# Replacements in a nanobody against a DUF3572 protein

The target was a DUF3572 domain-containing protein from Hyphomicrobiales.

Target sequence: MKDITRPTSRTAGATKSTPDAETLAVSALSFIASDPVLMPRFLAMSGIEASDIRRAAAEPGFLAGVLNFLLAHEPSLMAFCEATGSDPAQVGRAAQMLPGGDGSFDRST

Starting nanobody, numbered sequentially: EVQLQESGGGLVQAGGSLRLSCAASGRTFLIGFMGWFRQAPGKEREFVAEIIVFIGETYYADSVKGRFTISRDNAKNTVYLQMNSLKPEDTAVYYCAADLLSTGATEYWGQGTQVTVSS

Folding the sequences together gives this model.
């Protein structure tokens, strides 16, 4: 049996700020879900039927999609940032940190 | 990374009431859905009730609608199942379940709590 690799960097690996990005995305989801104008618009723009929201919300890219919806609609983004004390750059960074958020995941088909 | 712990099960006479609790710990901020399922001996596990956390909507199996109420205490990451007008056919092991947002079908289950309704 050979030592195949030595994981000499015993540092706990790169610690991502994923929990902060996920927390912000959940806040954005709550913000959208409580707004009678934003919630229907989010569903329409994301192609999600109301009856399908249970399945859609479990998909790996869902939280990034929530943030990207805000980023695509400046008035909604600014309202969210005011309500939560966050700023648009923070939202943009969070979207890029989440699965499916950076656009580099696009498949060449 | 999410742990669920049920409590509140026991023996109760028909027509009585019982309140189950399910406390969540770990990465609870990602929980998008919490609910209750039950399994009677020799039967498949069946849906009882669910709450969708971010919109607060609740859903019930037809067999319990009007008798059972699911609710959630966000501050405690706990869901409750208030069971009223209990019947012998409600006898089962009750399981708490949770699903996370954006995880691609990851499910978490508690170990179950026995509810026995005597006639």
């Amino acid at each position: 049996m050979k030592d195949i690799t030595r994981p000499t960097s015993r540092t706990a690996g790169a610690t991502k700020s994923t929990p902060d990005a996920e927390t912000l995305a959940v806040s954005a989801l709550s913000f959208i879900a409580s707004d009678p104008v934003l919630m229907p618009r989010f569903l329409a723009m994301s192609g999600i039927e109301a009856s399908d929201i249970r399945r859609a919300a479990a998909e790996p890219g869902f939280l990034a999609g929530v943030l990207n919806f805000l980023l695509a609609h400046e008035p909604s983004l600014m309202a969210f940032c005011e309500a939560t004390g966050s700023d648009p750059a923070q939202v943009g960074r969070a979207a890029q940190m989440l699965p499916g958020g950076d656009g580099s995941f696009d498949r060449s088909t | 990374e999410v742990q669920l712990q049920e409590s509140g099960g026991g023996l109760v006479q028909a027509g009585g009431s019982l309140r189950l609790s399910c406390a969540a710990s770990g990465r609870t901020f990602l929980i998008g859905f919490m609910g209750w399922f039950r399994q009677a001996p020799g039967k498949e596990r069946e849906f009882v009730a669910e709450i969708i956390v971010f919109i607060g909507e609740t859903y019930y199996a037809d067999s319990v609608k009007g008798r059972f109420t699911i609710s959630r205490d966000n501050a405690k990451n706990t869901v409750y199942l208030q069971m009223n007008s209990l019947k012998p056919e409600d006898t089962a092991v009750y399981y708490c379940a949770a699903d996370l947002l954006s995880t691609g079908a990851t499910e978490y289950w508690g170990q179950g709590t026995q509810v026995t309704v005597s006639s």

None of these binders was made or assayed; all structures and binding effects were predicted.

## p.Arg27Ser

Next to the parent sequence, the p.Arg27Ser variant was predicted to bind about equally well. In CDR1, Arg27 had formed a salt bridge with target Glu22, whereas the short serine found no lasting partner. The bridge apparently contributed little, as is common for exposed ion pairs. Arg27 was retained.

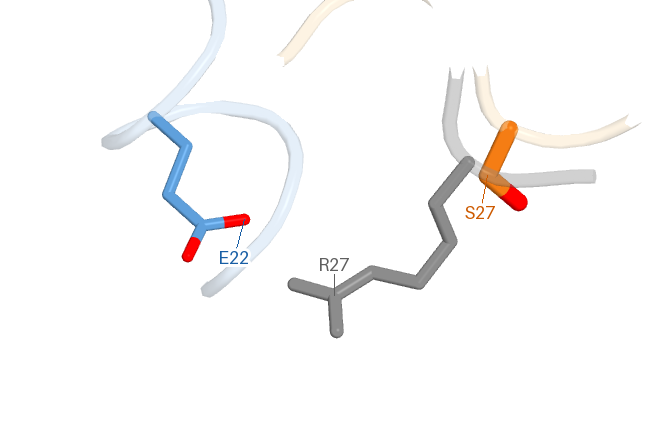
The p.Arg27Ser replacement near target Glu22, with the old side chain gray, the new one orange and the target blue. Here and below, any dashes link polar atoms that lie close in one sampled model; only those that persist from model to model count as bonds in the text.

## p.Asp99Gln

In the model, p.Asp99Gln performed on par with the parent sequence. CDR3 Asp99 had paired with the positive charge of target Arg54; neutral glutamine only grazed Arg54 and Ala58. Binder Glu50 also stopped packing against Arg54. The charge at position 99 seemed dispensable here, but the replacement was not adopted.

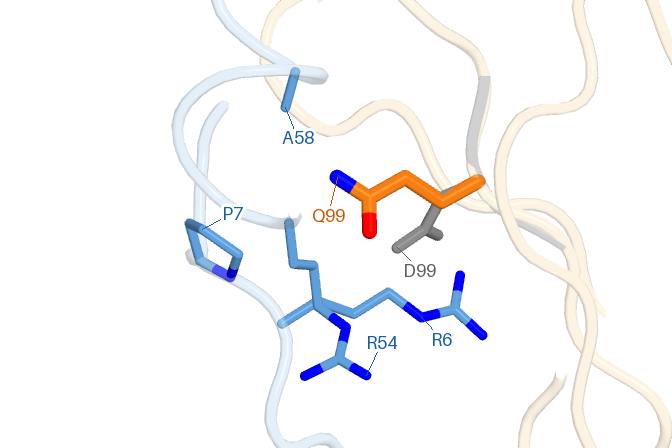
The p.Asp99Gln site with target Arg54 and Ala58, the old binder overlaid on the new pose.

## p.Phe54His

Modeled here was p.Phe54His, which appeared to impair binding severely. CDR2 Phe54 had rested on a hydrophobic patch of target helix residues, Leu29, Ile53 and Ala57. The variant could not be placed reliably, so its contacts were unknown. A smaller, more polar ring probably suited that patch poorly.

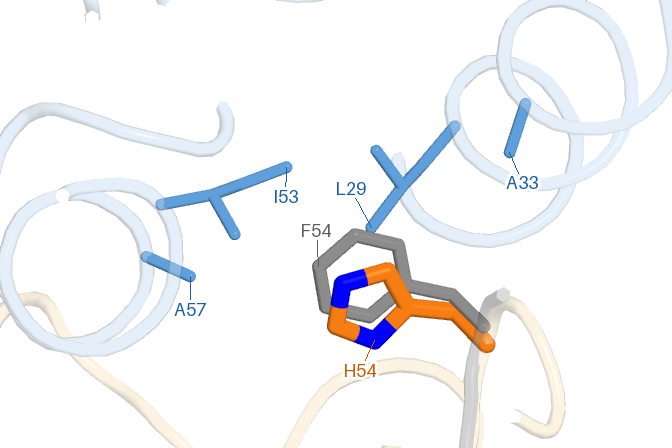
The p.Phe54His variant on the earlier pose, with target Leu29, Ala33, Ile53 and Ala57.

## p.Phe54Ile

With p.Phe54Ile, predicted binding went down sharply. Isoleucine reached target Leu29 but not Ile53 or Ala57, and binder Leu101 lost its own contact with Leu29. Hydrophobicity alone seemed insufficient without phenylalanine's broad, flat ring.

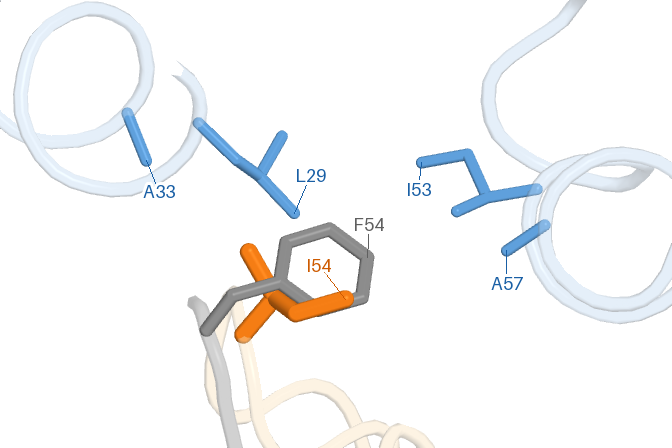
The p.Phe54Ile site among target Leu29, Ala33, Ile53 and Ala57.

## p.Thr103Gly

Per the calculation, p.Thr103Gly appeared to boost binding. Both residues made the same hydrogen bond from the CDR3 backbone to that of target Ala58, so the contacts did not explain the gain. Glycine may have let the loop adopt its bound shape with less strain. Gly103 entered the parent sequence.

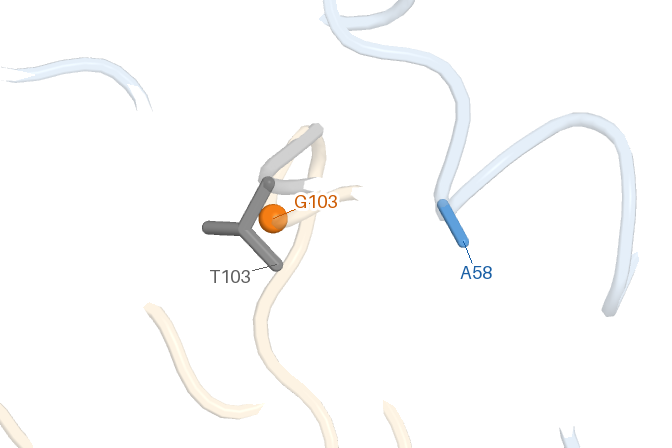
The p.Thr103Gly site beside target Ala58, the old binder overlaid on the new pose.

## p.Met34Ile, p.Ile55Leu and p.Gly56Asn

Were the binder to take on p.Met34Ile, p.Ile55Leu and p.Gly56Asn, the expected result would be improved binding. Positions 34 in CDR1 and 56 in CDR2 had no persistent target contact before or after. Ile55 had leaned on target Met39, whereas Leu55 only brushed Ala33 and Met39, and binder Phe54 lost a contact with Met39. These changes offered no clear explanation, and no single replacement could be credited. All three were carried forward.

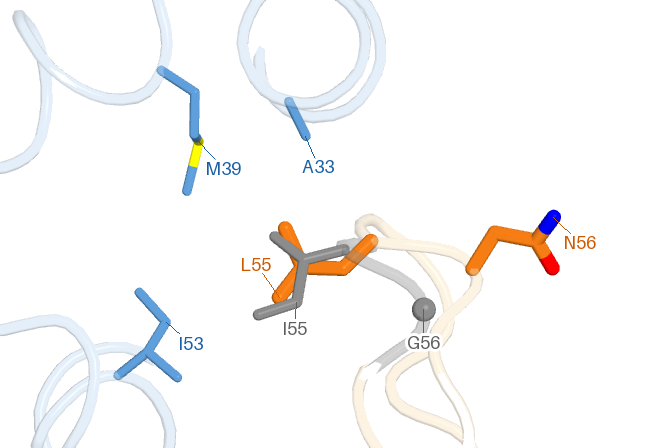
The p.Ile55Leu and p.Gly56Asn sites with target Ala33, Met39 and Ile53.

## p.Gly104Met

Compared with the parent sequence, p.Gly104Met was predicted to bind far worse. The backbone hydrogen bond from this CDR3 position to target Ala58 disappeared, methionine found no stable partner, and the binder shifted. Binder Ser102 lost its bonds to target Ala57 and Glu59, and binder Phe29 left Glu22, although binder Leu101 gained Val26. The loop seemed to lack room for a side chain here.

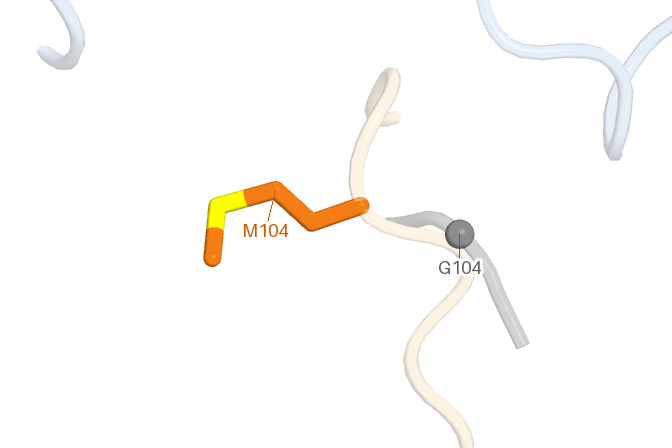
The p.Gly104Met site, the old binder overlaid on the new pose.

## p.Arg27Tyr, p.Leu30Phe and p.Phe54Leu

The design combining p.Arg27Tyr, p.Leu30Phe and p.Phe54Leu performed far worse in the model than the parent sequence. Binder Arg27 and Leu30 had engaged target Glu22, while Phe54 had covered Leu29 and Ile53. No trustworthy arrangement emerged for the variant. Losing the Phe54 ring was a plausible cause, but was not isolated.

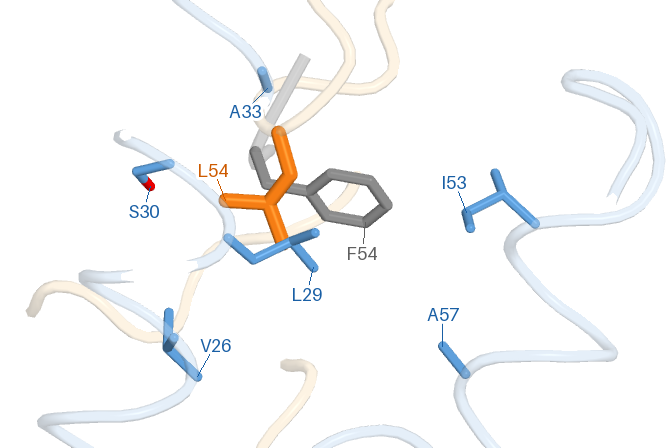
The p.Phe54Leu site with nearby target residues, including Leu29, Ile53 and Ala57.

## p.Phe54Val

Modeling p.Phe54Val suggested that it impaired binding. Valine still met target Leu29 and Ile53, as phenylalanine had, so the contact partners alone did not explain the loss. The smaller side chain presumably buried less of the same patch.

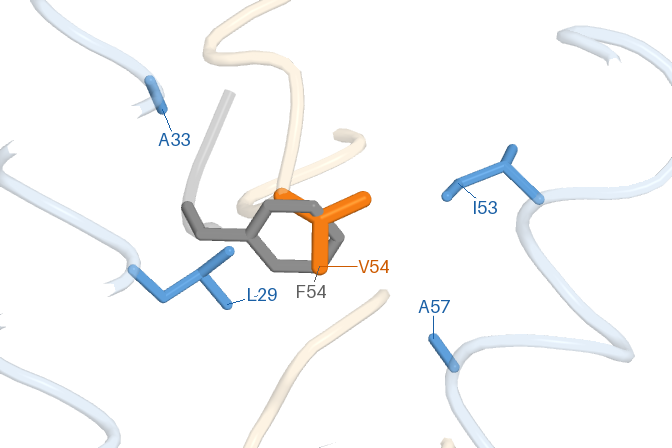
The p.Phe54Val site among target Leu29, Ala33, Ile53 and Ala57.

## p.Leu30Met

With p.Leu30Met, computed binding stayed about level. The flexible methionine preserved this CDR1 position's contact with target Glu22 and also reached Leu63. The extra contact brought no evident benefit, and Leu30 remained.

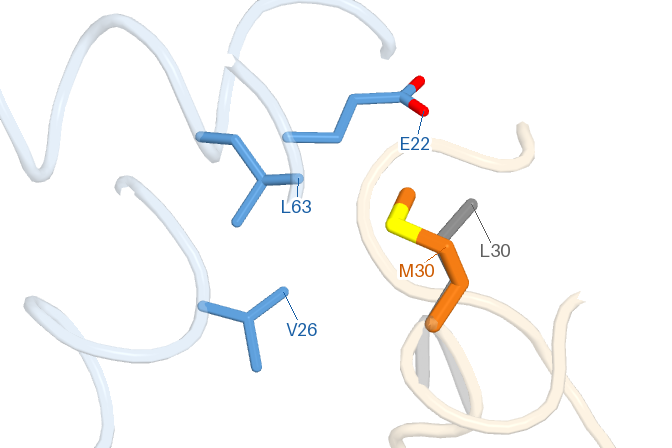
The p.Leu30Met site with target Glu22, Val26 and Leu63.

## p.Gly104Asp

According to the prediction, p.Gly104Asp compromised binding heavily. Aspartate merely skimmed target Ala58, where glycine had made a backbone hydrogen bond. Binder Ser102 also lost its bonds to the backbone of target Ala57, Glu59 and Pro60. Hydrophobic and charged replacements had both disturbed this network, suggesting a need for glycine's small size or backbone freedom.

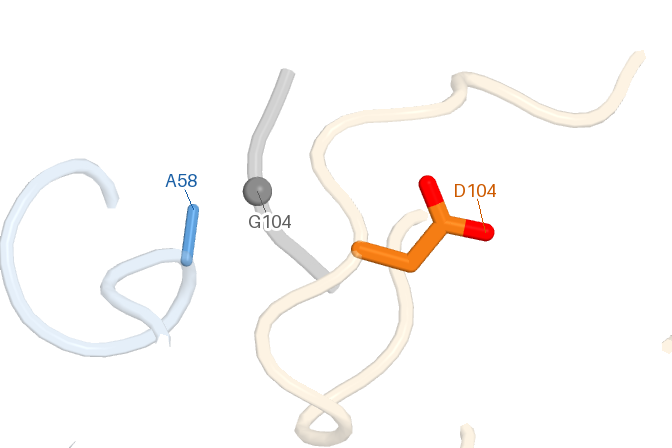
The p.Gly104Asp site beside target Ala58.

## p.Phe29Glu, p.Phe33Tyr and p.Phe54Ile

Were the binder to acquire p.Phe29Glu, p.Phe33Tyr and p.Phe54Ile, a large loss of binding would be expected. Phe29 had lain against target Glu22 and Thr23, Phe33 against Arg54 and Ala57, and Phe54 against Leu29 and Ile53. The variant's placement was uncertain. Isoleucine at position 54 had already been damaging alone, and glutamate near target Glu22 might have added repulsion, but their shares could not be separated.

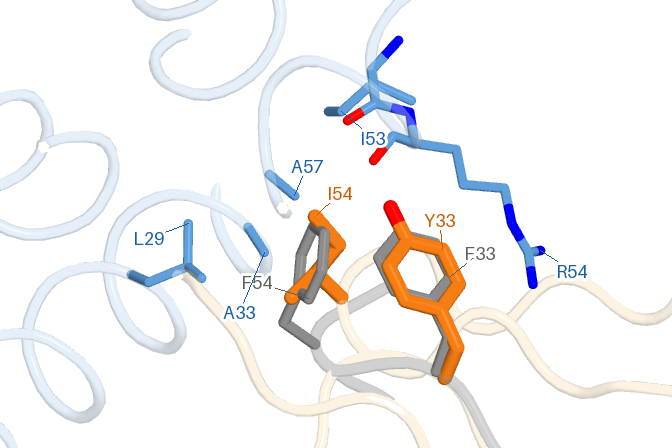
The p.Phe54Ile and p.Phe33Tyr sites with target Leu29, Ala33, Ile53, Arg54 and Ala57.

## p.Glu50Gly

Relative to the parent sequence, p.Glu50Gly was predicted to bind better. Removing this CDR2 side chain abolished a salt bridge with target Arg54, and glycine made no lasting contact. The binder resettled: its Ile52 gained packing against Arg54 and its Leu55 against target Ile53, while Phe33 left Ala57. The freed space may have allowed a fit worth more than the ion pair. Gly50 was carried forward.

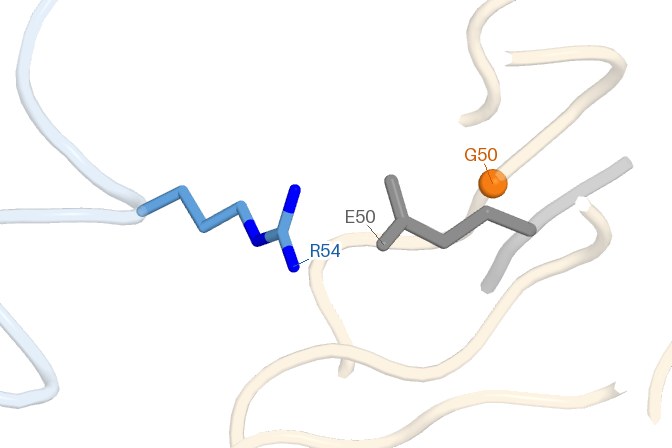
The p.Glu50Gly site beside target Arg54.

## p.Gly103Thr

The reversion p.Gly103Thr performed worse than the parent sequence in the calculation. The backbone bond to target Ala58 persisted, and binder Leu101 even gained contact with Ala57. Contacts again gave no explanation, but both directions of the exchange favored glycine, perhaps through loop geometry.

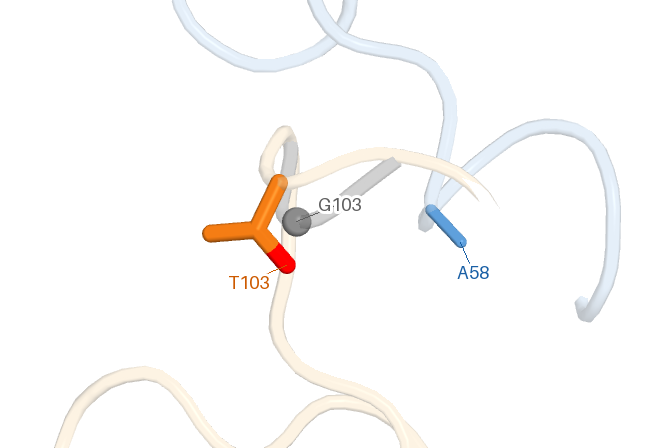
The p.Gly103Thr site beside target Ala58.

## p.Ser102Leu

When p.Ser102Leu was modeled, it appeared to impair binding greatly. CDR3 Ser102 had hydrogen-bonded to the backbone of target Ala57, Glu59, Pro60, Phe62 and Leu63, in and around a loop between helices. Leucine instead lay against Glu22, Leu63 and Pro99. Binder Gly103 lost its bond to Ala58, and Leu30 its contact with Glu22; new packing by binder Phe54 and Leu101 did not compensate. Leucine was probably too bulky for the serine's niche.

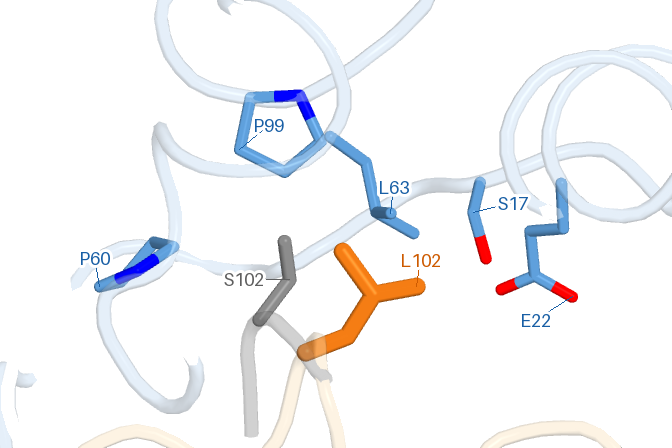
The p.Ser102Leu site with target Glu22, Pro60, Leu63 and Pro99, the old binder overlaid on the new pose.

## p.Ser102Gly

With p.Ser102Gly, predicted binding held roughly steady. Of serine's contacts, glycine kept only the backbone bond to target Ala57. Set beside the leucine result, this suggested that small size mattered more than the hydroxyl's hydrogen bonds. Ser102 stayed in the parent sequence.

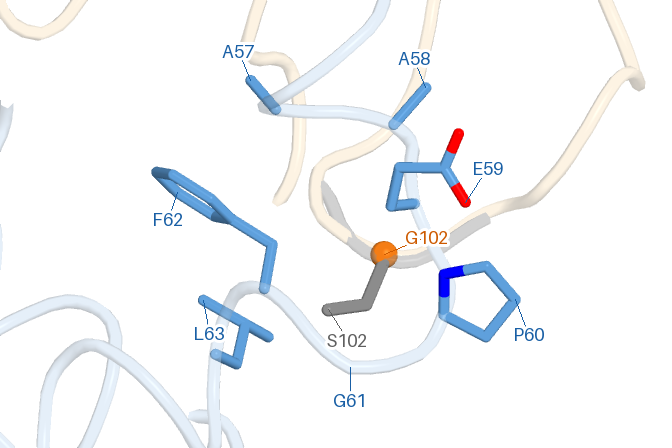
The p.Ser102Gly site along target Ala57 through Leu63.

## p.Phe29Lys, p.Leu100Trp and p.Ser102Val

Per the model, p.Phe29Lys, p.Leu100Trp and p.Ser102Val together appeared to compromise binding severely. Binder Phe29 had contacted target Glu22 and Val26, Leu100 had lightly touched Ala57 and Ala58, and Ser102 had bonded to the target loop. No dependable complex was obtained. Branched valine may have crowded position 102, though either other replacement could have contributed.

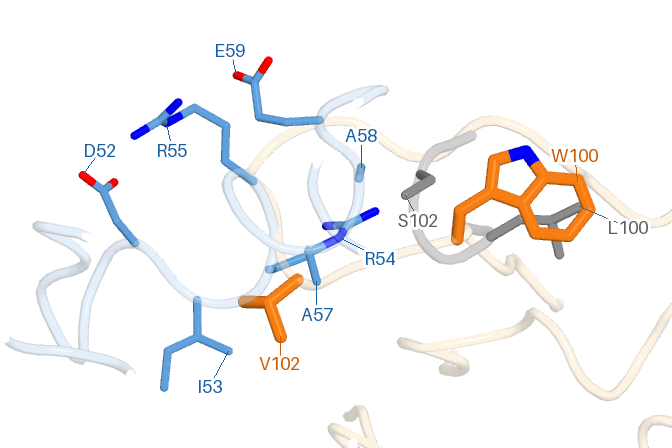
The p.Ser102Val and p.Leu100Trp sites on the earlier pose, near target Arg54, Ala57, Ala58 and Glu59.

## p.Leu101Met

Were the binder to carry p.Leu101Met, the predicted result would be weaker binding. Methionine kept this CDR3 position's contacts with target Leu29, Phe62 and Leu63 and added Ala57, while binder Phe54 gained Phe62. The contacts did not account for the decline; ordering the more flexible methionine may have carried a cost.

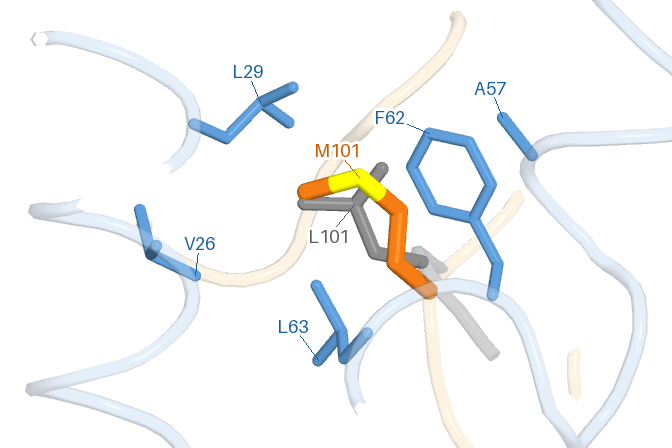
The p.Leu101Met site among target Val26, Leu29, Ala57, Phe62 and Leu63.

## p.Leu30Trp, p.Ile52Glu and p.Leu55Phe

Next to the parent sequence, the design with p.Leu30Trp, p.Ile52Glu and p.Leu55Phe was predicted to bind far worse. Leu30 had met target Glu22, Ile52 had met Ile53 and Arg54, and Leu55 had met Met39 and Ile53. The variant's position could not be resolved with confidence. Crowding by the rings or a charge beside target Ile53 could have been responsible.

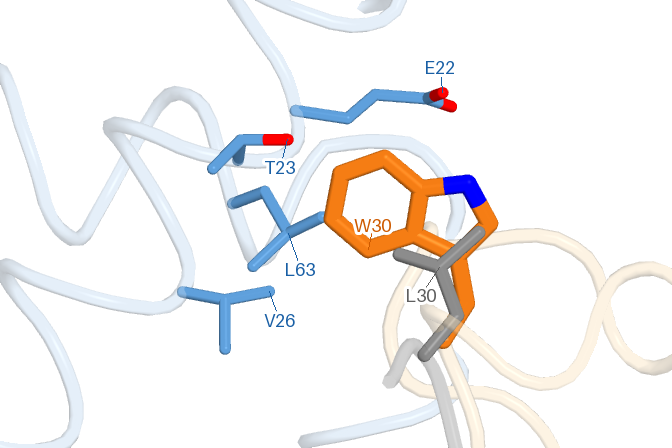
The p.Leu30Trp site on the earlier pose, with target Glu22, Thr23, Val26 and Leu63.

## The design with p.Met34Ile, p.Glu50Gly, p.Ile55Leu, p.Gly56Asn and p.Thr103Gly

The best design carried these five replacements. It was predicted to bind far better than the starting nanobody, with a confidently modeled interface.

Final sequence: EVQLQESGGGLVQAGGSLRLSCAASGRTFLIGFIGWFRQAPGKEREFVAGIIVFLNETYYADSVKGRFTISRDNAKNTVYLQMNSLKPEDTAVYYCAADLLSGGATEYWGQGTQVTVSS

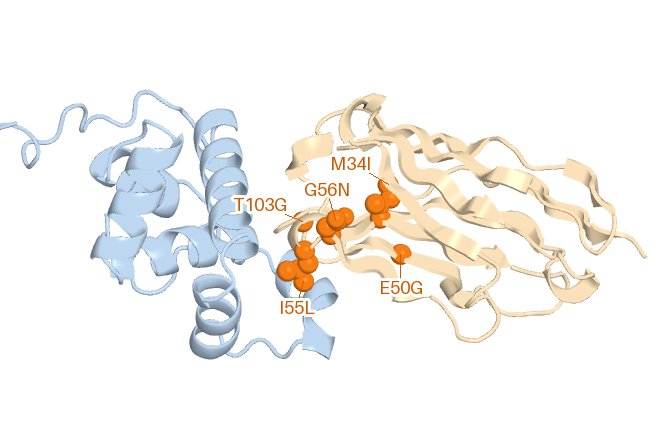
The final complex, with the target pale blue, the binder pale orange and side chains differing from the start as orange spheres.

The predictions favored a hydrophobic center: binder Phe54 against target Leu29, Ile53 and Ala57, and binder Leu101 against Leu29, Phe62 and Leu63. Binder Phe29, Phe33, Ile52 and Leu55 supplied surrounding packing, although none was varied alone. In CDR3, the models preferred serine or glycine at 102 and glycine at 103 and 104, where the backbone bonded to target Ala57 and Ala58.

Salt bridges seemed less important: those from binder Arg27 and Asp99 could each be removed with little predicted effect, and glycine was preferred over glutamate at 50. The changes to avoid were histidine or smaller aliphatic residues at binder position 54, methionine at 101, bulk at 102 and added side chains at 103 or 104.